# Mutating an antibody Fv against the RimM PRC barrel domain

The target is the PRC barrel domain of ribosome maturation factor RimM from Carboxydothermus hydrogenoformans.

Target sequence: ENEFYLFQLKGLTVYDLNYQKIGVVRTVLKNPANDLLVIDTIHDKELLLPFIKVFVKEVNLPEGFIKVELLPGM

Starting Fv, numbered sequentially along each chain: VH: QVQLQESGPGLVKPSETLSVTCTVSGGSISRSYDQWGWIRQPPGKGLEWIGSIFNYGIPNYNPSLKSRVTISVDTSKNQFSLKLSSVTAADTAVYYCARITLVTDYEEDPSATEITDHWGQGTLVTVSS VL: DIQMTQSPSTLSASVGDSVTITCRASQSIDSYLAWYQQKPGKAPKLLIYKASTLHSGVPSRFSGSGSGTEFTLTISSLQPDDFATYYCQQNYDGTYTFGQGTKLEIK

In silico complex, binder last:
Amino acid sequence: ENEFYLFQLKGLTVYDLNYQKIGVVRTVLKNPANDLLVIDTIHDKELLLPFIKVFVKEVNLPEGFIKVELLPGM
Amino acid sequence: QVQLQESGPGLVKPSETLSVTCTVSGGSISRSYDQWGWIRQPPGKGLEWIGSIFNYGIPNYNPSLKSRVTISVDTSKNQFSLKLSSVTAADTAVYYCARITLVTDYEEDPSATEITDHWGQGTLVTVSS
Amino acid sequence: DIQMTQSPSTLSASVGDSVTITCRASQSIDSYLAWYQQKPGKAPKLLIYKASTLHSGVPSRFSGSGSGTEFTLTISSLQPDDFATYYCQQNYDGTYTFGQGTKLEIK
Repeated sequence: ENEFYLFQLKGLTVYDLNYQKIGVVRTVLKNPANDLLVIDTIHDKELLLPFIKVFVKEVNLPEGFIKVELLPGM
Repeated sequence: QVQLQESGPGLVKPSETLSVTCTVSGGSISRSYDQWGWIRQPPGKGLEWIGSIFNYGIPNYNPSLKSRVTISVDTSKNQFSLKLSSVTAADTAVYYCARITLVTDYEEDPSATEITDHWGQGTLVTVSS
Repeated sequence: DIQMTQSPSTLSASVGDSVTITCRASQSIDSYLAWYQQKPGKAPKLLIYKASTLHSGVPSRFSGSGSGTEFTLTISSLQPDDFATYYCQQNYDGTYTFGQGTKLEIK
């Protein structure tokens, strides 16, 4: 289990499990229940994604990306 | 816009399971940060949060009710439901379904807070022997 | 878990009065507090979130303040439509505890 400071997540590229780009982390929102990634998607839309292991499968700070698995319909 | 409607039997026998379903319209159960929740109010008394569920199937329950509560979501039907087992007269209440969503604040220290912005009209469930 | 205590339980006032309702948390909840209005036979309506921010469409005579453990809802220049029951709710720890309610009655 890796722990991350929230500021380290800003600017990371977001990929799906097939390494297809979803977007870029613009910022992180603090929330007592779950912190949330604010992702500017490749379709010029905003996606708020809970920063939890259900969705976040890998955080790779050296290579500058986060790999996520979204649920169908998300 | 988003509307919620409770449905289910209005009468339940003691020791049985209370079951209520909420149908969502004018929107969908699609955002990963929304919670779909249940709140109850015994006649003449205050509000009690029962629990909620995210669309990815993880629930969050009131600790005082946790042993008797199951909340489930069916995104394909745009519905979520409450089951409360082993009911007694103390479980007689109006049951509300609701959406818990987030309001974001991008100023200074970016944050989000939960609000319960949409409520169903409520349905009375009576536990009667 | 976090307990929320409202005072007073019942408050009598006249149209045009200003009233204050208080809510006390058993531990610090920062500013993660909401206020709801409920009329008989109706679902609650969100008034204020994050202690002091008015929800869309709520008249400016409603105001909220506080942080930590002590919070207030103030209604200035009461209107007939304001006679209702008011609830605070914490949304700090994922358990969403409500206060017991304050009934605002016409004098």

Every structure and outcome here was predicted by a model, and none has been checked by experiment.

1. The first variant, heavy-chain N55Y + light-chain D93S, ranked better than the starting design. In CDR-H2, the asparagine had only grazed target L71, whereas the tyrosine packed against it, although heavy-chain Y33 lost target L36. Light-chain position 93 held no steady contact either way. Covering an exposed leucine with a ring plausibly helped, but the mutations were never separated. Both stayed in the running best.

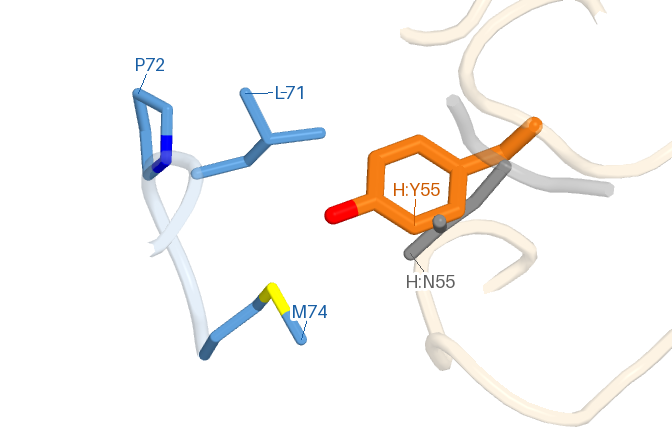
Heavy-chain N55Y beside target L71, P72 and M74, with the old side chain gray, the new one orange and the target's residues blue. Only one of the repeated predictions is pictured each time, with dashes for its possible hydrogen bonds; some don't hold up in repeat predictions, and the text doesn't count them.

2. Heavy-chain S32R + E114I scored far below the running best. The CDR-H1 serine had hydrogen-bonded to the target's L48 backbone and packed against P50 and F55; arginine reached only M74. Isoleucine in CDR-H3 could not keep the glutamate's hydrogen bond to target N31. Heavy-chain Y33 picked up the L48 bond, but a salt bridge from heavy-chain D109 to target K30 and some CDR-H2 packing disappeared. Either mutation could have been responsible.

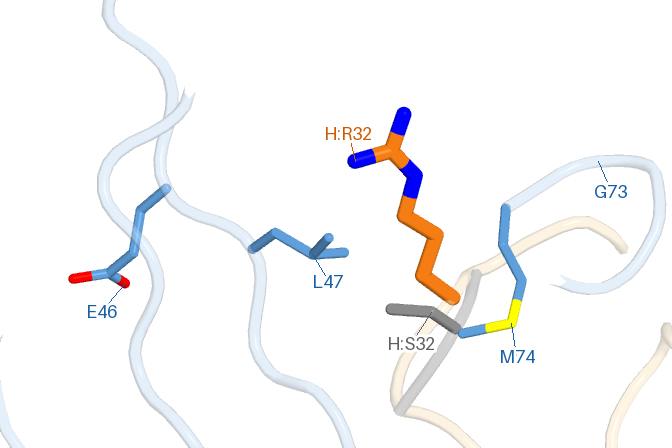
Heavy-chain S32R near target E46, L47, G73 and M74, with the old binder laid onto the new pose.

3. With heavy-chain S111T + light-chain Y32F, predicted affinity decreased. The CDR-H3 serine had rested against target K30, while the branched threonine only brushed L29 and K30. In CDR-L1, phenylalanine still packed against target P32, as tyrosine had. The looser fit at 111 was the visible change, though the missing tyrosine hydroxyl may also have mattered.

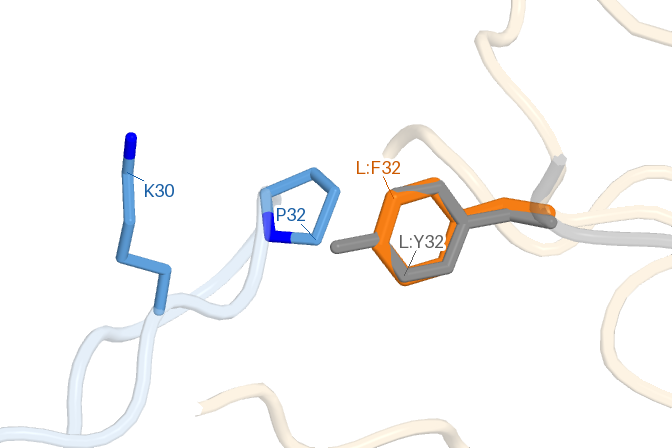
Light-chain Y32F with target K30 and P32.

4. Heavy-chain A112Y increased predicted affinity and entered the running best. The CDR-H3 alanine had packed against target L29, and its backbone had hydrogen-bonded to N31 and to the K30 backbone. Tyrosine kept all this, extended the packing to K30, N31 and L36, and added a hydrogen bond to the N34 backbone. A ring with a polar tip seems suited to this mix of leucines and loop backbone. The gain came despite heavy-chain S32 losing its bond to target L48, and heavy-chain Y55 and Y56 losing target L71 and I52, respectively.

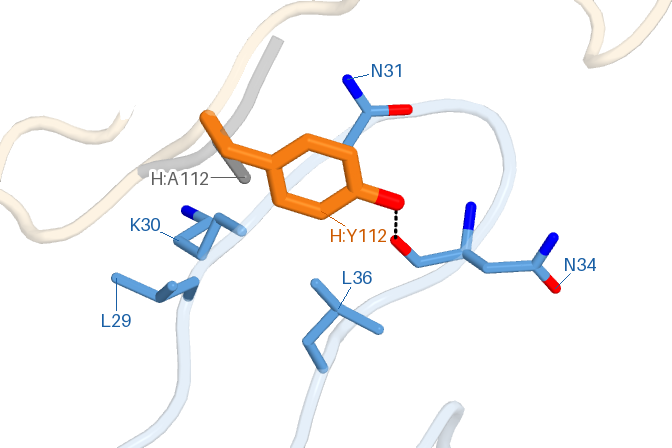
Heavy-chain A112Y among target L29, K30, N31, N34 and L36.

5. Heavy-chain P110S ranked worse. Proline and serine made the same backbone-to-backbone hydrogen bond with target K30, so the contacts did not explain the drop. Proline restricts backbone rotation, and it may have held CDR-H3 in a shape ready for that pairing.

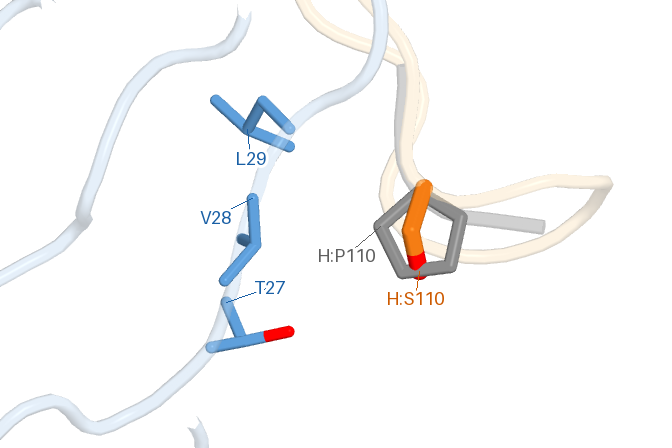
Heavy-chain P110S near target T27, V28 and L29.

6. Heavy-chain S111G + light-chain Y32I was less likely to bind, by the model. Glycine gave up the serine's packing against target K30 and only skimmed L29 and K30, while isoleucine kept contact with target P32. A floppier loop or the loss of a flat ring against proline could each have cost something. As in variant 3, the two positions changed together, leaving the cause open.

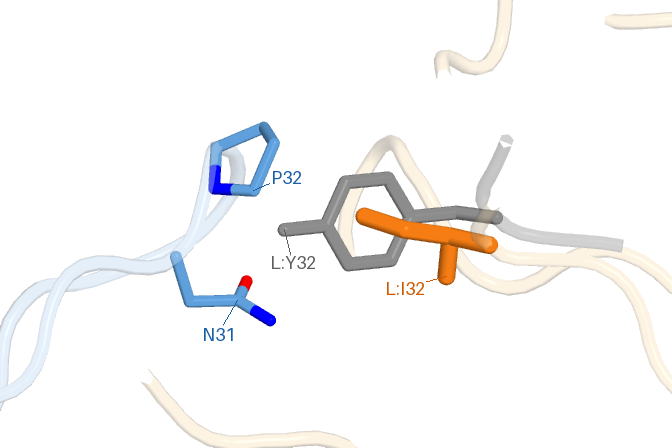
Light-chain Y32I with target N31 and P32.

7. Predicted affinity fell sharply with heavy-chain Y112N. Tyrosine had spanned target L29, K30, N31 and L36 and bonded to the N34 backbone; with asparagine, the model could not place the antibody reliably, so there were no new contacts to compare. A short amide probably could neither cover the leucines nor reach N34. Size alone was not the explanation, since the smaller alanine had supported a complex.

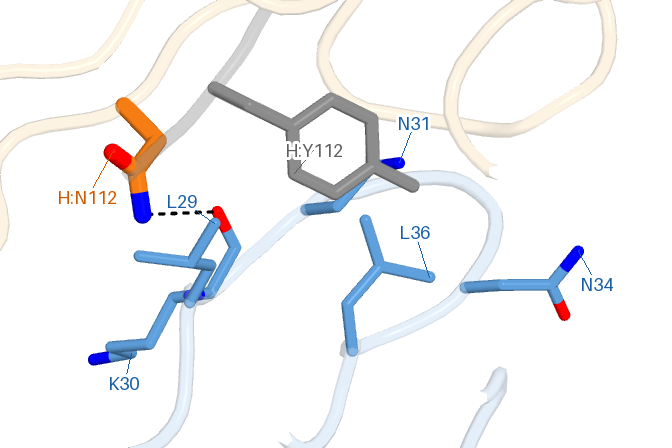
Heavy-chain Y112N with target L29, K30, N31, N34 and L36.

8. Heavy-chain S32Q scored above the running best and replaced it. By this stage the serine had no steady partner. Glutamine hydrogen-bonded to the backbone of target E46 and L48 and packed against L47 and L48. Its neutral amide can both donate and accept hydrogen bonds, which likely suited the exposed edge of this strand. Elsewhere, heavy-chain Y33 gained a hydrogen bond to target E46, and heavy-chain L102 and P110 settled against target L36 and L6, respectively.

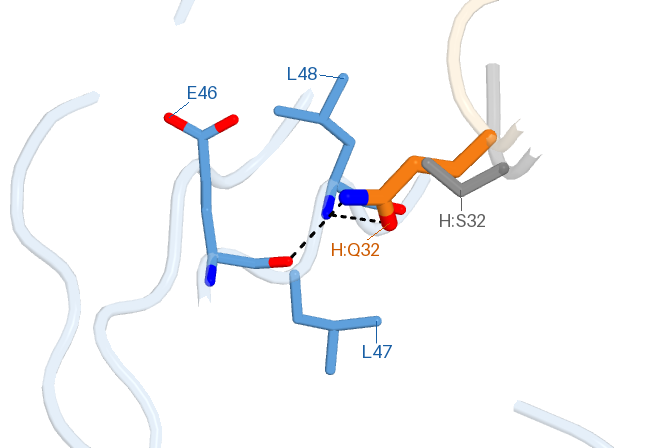
Heavy-chain S32Q alongside target E46, L47 and L48.

9. Heavy-chain F54L ranked about level with the running best and was not kept. The CDR-H2 phenylalanine had only grazed target P50, and leucine made no lasting contact. Heavy-chain P110 also slipped off target L6, suggesting that neither contact contributed much.

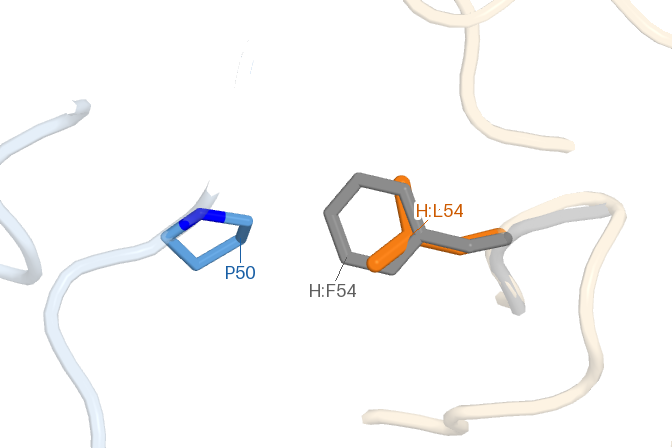
Heavy-chain F54L near target P50.

10. Heavy-chain Y112H + light-chain Y92F ranked far worse. Histidine kept the hydrogen bonds at 112 but lost tyrosine's packing against target K30 and N34, while phenylalanine in CDR-L3 stayed on target P32. Heavy-chain Q32 lost its bonds to the target's E46 and L48 backbone. New contacts from heavy-chain Y106 to target V38 and E46, and a salt bridge from heavy-chain D109 to target K30, did not compensate. The smaller ring may have seated the antibody differently, though Y92F could have contributed.

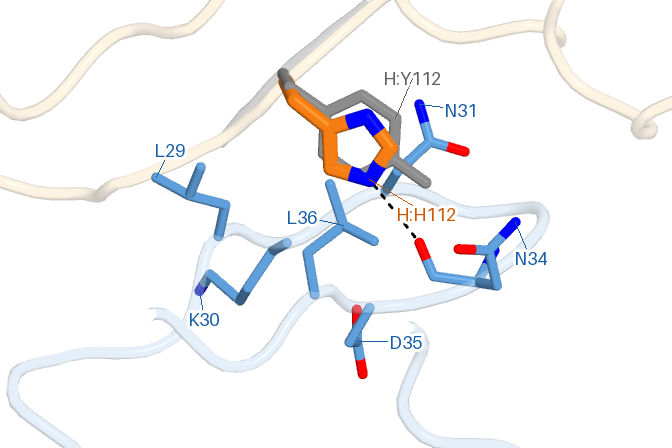
Heavy-chain Y112H among target L29, K30, N31, N34, D35 and L36.

11. Heavy-chain S111A left predicted affinity essentially unchanged, and serine was retained. Alanine packed against target K30 just as serine had, so the hydroxyl appeared dispensable. Threonine and glycine had both loosened this contact, which suggested a preference for a small, unbranched side chain.

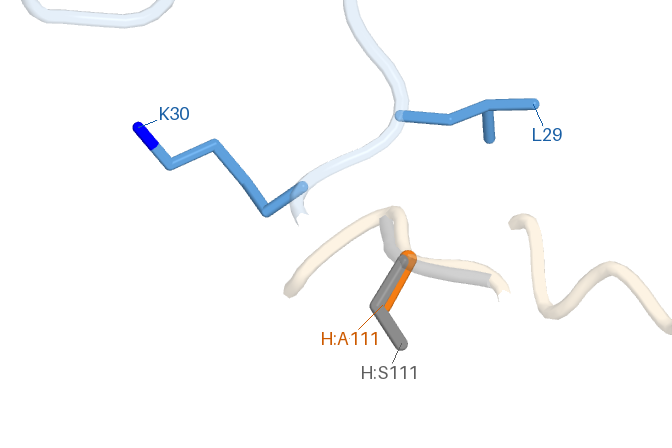
Heavy-chain S111A beside target L29 and K30.

12. Heavy-chain Y106V + light-chain Y92D scored below the running best. The CDR-H3 tyrosine had packed against target L29, which the shorter valine no longer reached. Aspartate still touched target P32, but put a charge where a ring had met a nonpolar surface. Either loss of aromatic cover could explain the result.

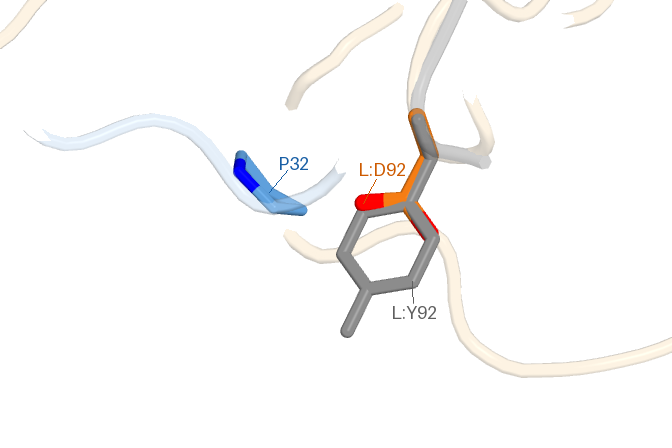
Light-chain Y92D with target P32.

13. Light-chain S93G was about as likely to bind as the running best, by the model, and was set aside. Serine had lightly touched target A33, and glycine lightly touched P32 and A33. This CDR-L3 position seemed to lie at the rim, where the side chain mattered little.

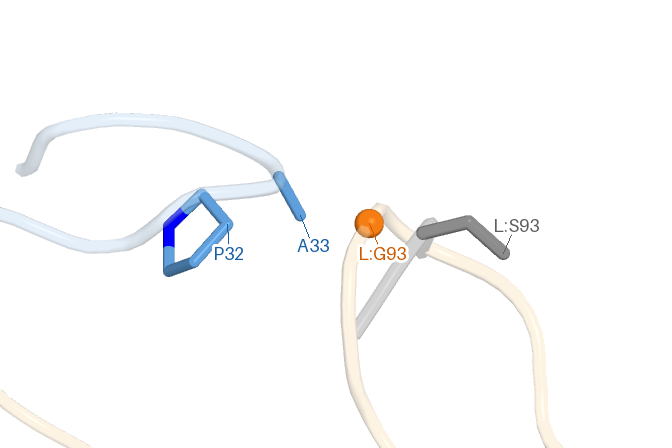
Light-chain S93G near target P32 and A33.

14. Heavy-chain T104K + S111Q produced a large decrease in predicted affinity. Threonine had packed against target L29 and serine against K30; neither longer replacement found a steady partner, and the antibody shifted. New hydrogen bonds formed to target E46, N31 and P32, but heavy-chain Y55, I58 and L102 lost their respective contacts with target G73, L71 and L36. One or both of the long polar side chains probably fitted poorly where CDR-H3 lay close to the target.

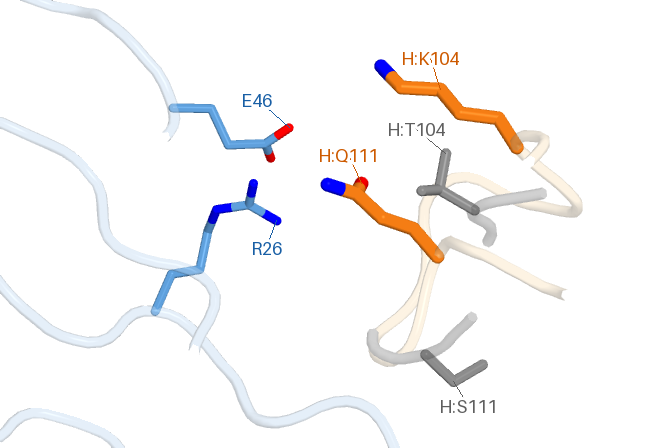
Heavy-chain T104K + S111Q with target R26 and E46, the old binder laid onto the new pose.

15. Heavy-chain Y112H + T113S scored far below the running best. Position 113 only brushed target N31 with either residue. Histidine again kept its hydrogen bonds but lost packing against target K30 and N34. The salt bridge from heavy-chain D109 to K30 returned, while heavy-chain Q32 and Y33 both lost their bonds to target E46. The resemblance to variant 10 pointed to histidine as the likely cause, although it was never tried alone.

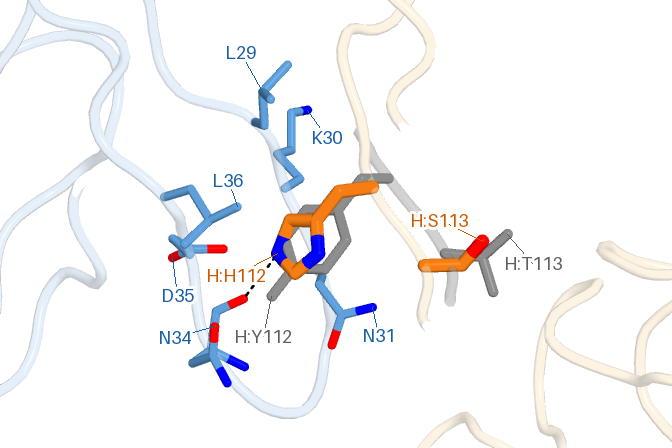
Heavy-chain Y112H + T113S with target L29, K30, N31, N34, D35 and L36.

16. Heavy-chain Y112M was far less likely to bind, by the model. In place of tyrosine's broad contact with the target from L29 to L36, methionine yielded no dependable arrangement of the complex. Hydrophobic bulk was apparently not enough: methionine is flexible and has neither the flat ring nor the hydroxyl.

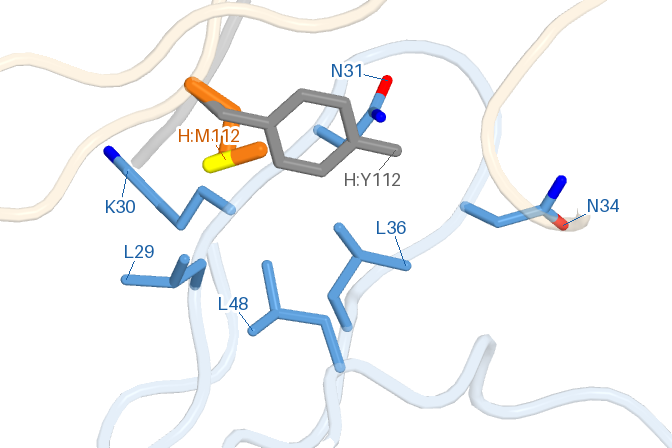
Heavy-chain Y112M with target L29, K30, N31, N34, L36 and L48.

The best design overall was variant 8, carrying heavy-chain S32Q + N55Y + A112Y and light-chain D93S. It ranked far better than the start, and its interface was predicted with confidence.

Final Fv: VH: QVQLQESGPGLVKPSETLSVTCTVSGGSISRQYDQWGWIRQPPGKGLEWIGSIFYYGIPNYNPSLKSRVTISVDTSKNQFSLKLSSVTAADTAVYYCARITLVTDYEEDPSYTEITDHWGQGTLVTVSS VL: DIQMTQSPSTLSASVGDSVTITCRASQSIDSYLAWYQQKPGKAPKLLIYKASTLHSGVPSRFSGSGSGTEFTLTISSLQPDDFATYYCQQNYSGTYTFGQGTKLEIK

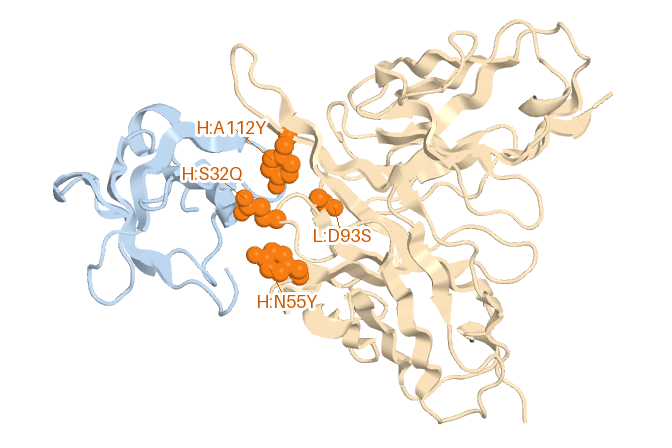
The whole final complex, with the target pale blue, the binder pale orange and the side chains that differ from the start as orange spheres.

The predictions favored a binder that gripped the target's L29–L36 stretch with CDR-H3. Heavy-chain 112 called for tyrosine, which combined broad packing with a bond to the target's N34 backbone. Around it, the model preferred proline at heavy-chain 110, paired with the target's K30 backbone, and serine or alanine at 111. Heavy-chain T104 and Y106 covered target L29, and heavy-chain L102 covered L36.

At the target's E46–L48 strand, the predictions favored glutamine at heavy-chain 32 to bond with the backbone, supported by heavy-chain Y33. Heavy-chain Y56 and I58 supplied hydrophobic cover around target F55, and heavy-chain Y55 bonded to the target's G73 backbone. Light-chain Y32 and Y92 lay against target P32, though their need for tyrosine was never tested in isolation. Heavy-chain 54 and light-chain 93 tolerated the substitutions tried.

The clearest things to avoid, by the model, were asparagine or methionine at heavy-chain 112, probably histidine there too, and serine at 110. Paired mutations also argued, less directly, against arginine at heavy-chain 32, long polar residues at 104 and 111, and valine at 106. New hydrogen bonds or a salt bridge elsewhere did not rescue variants that loosened the CDR-H3 packing.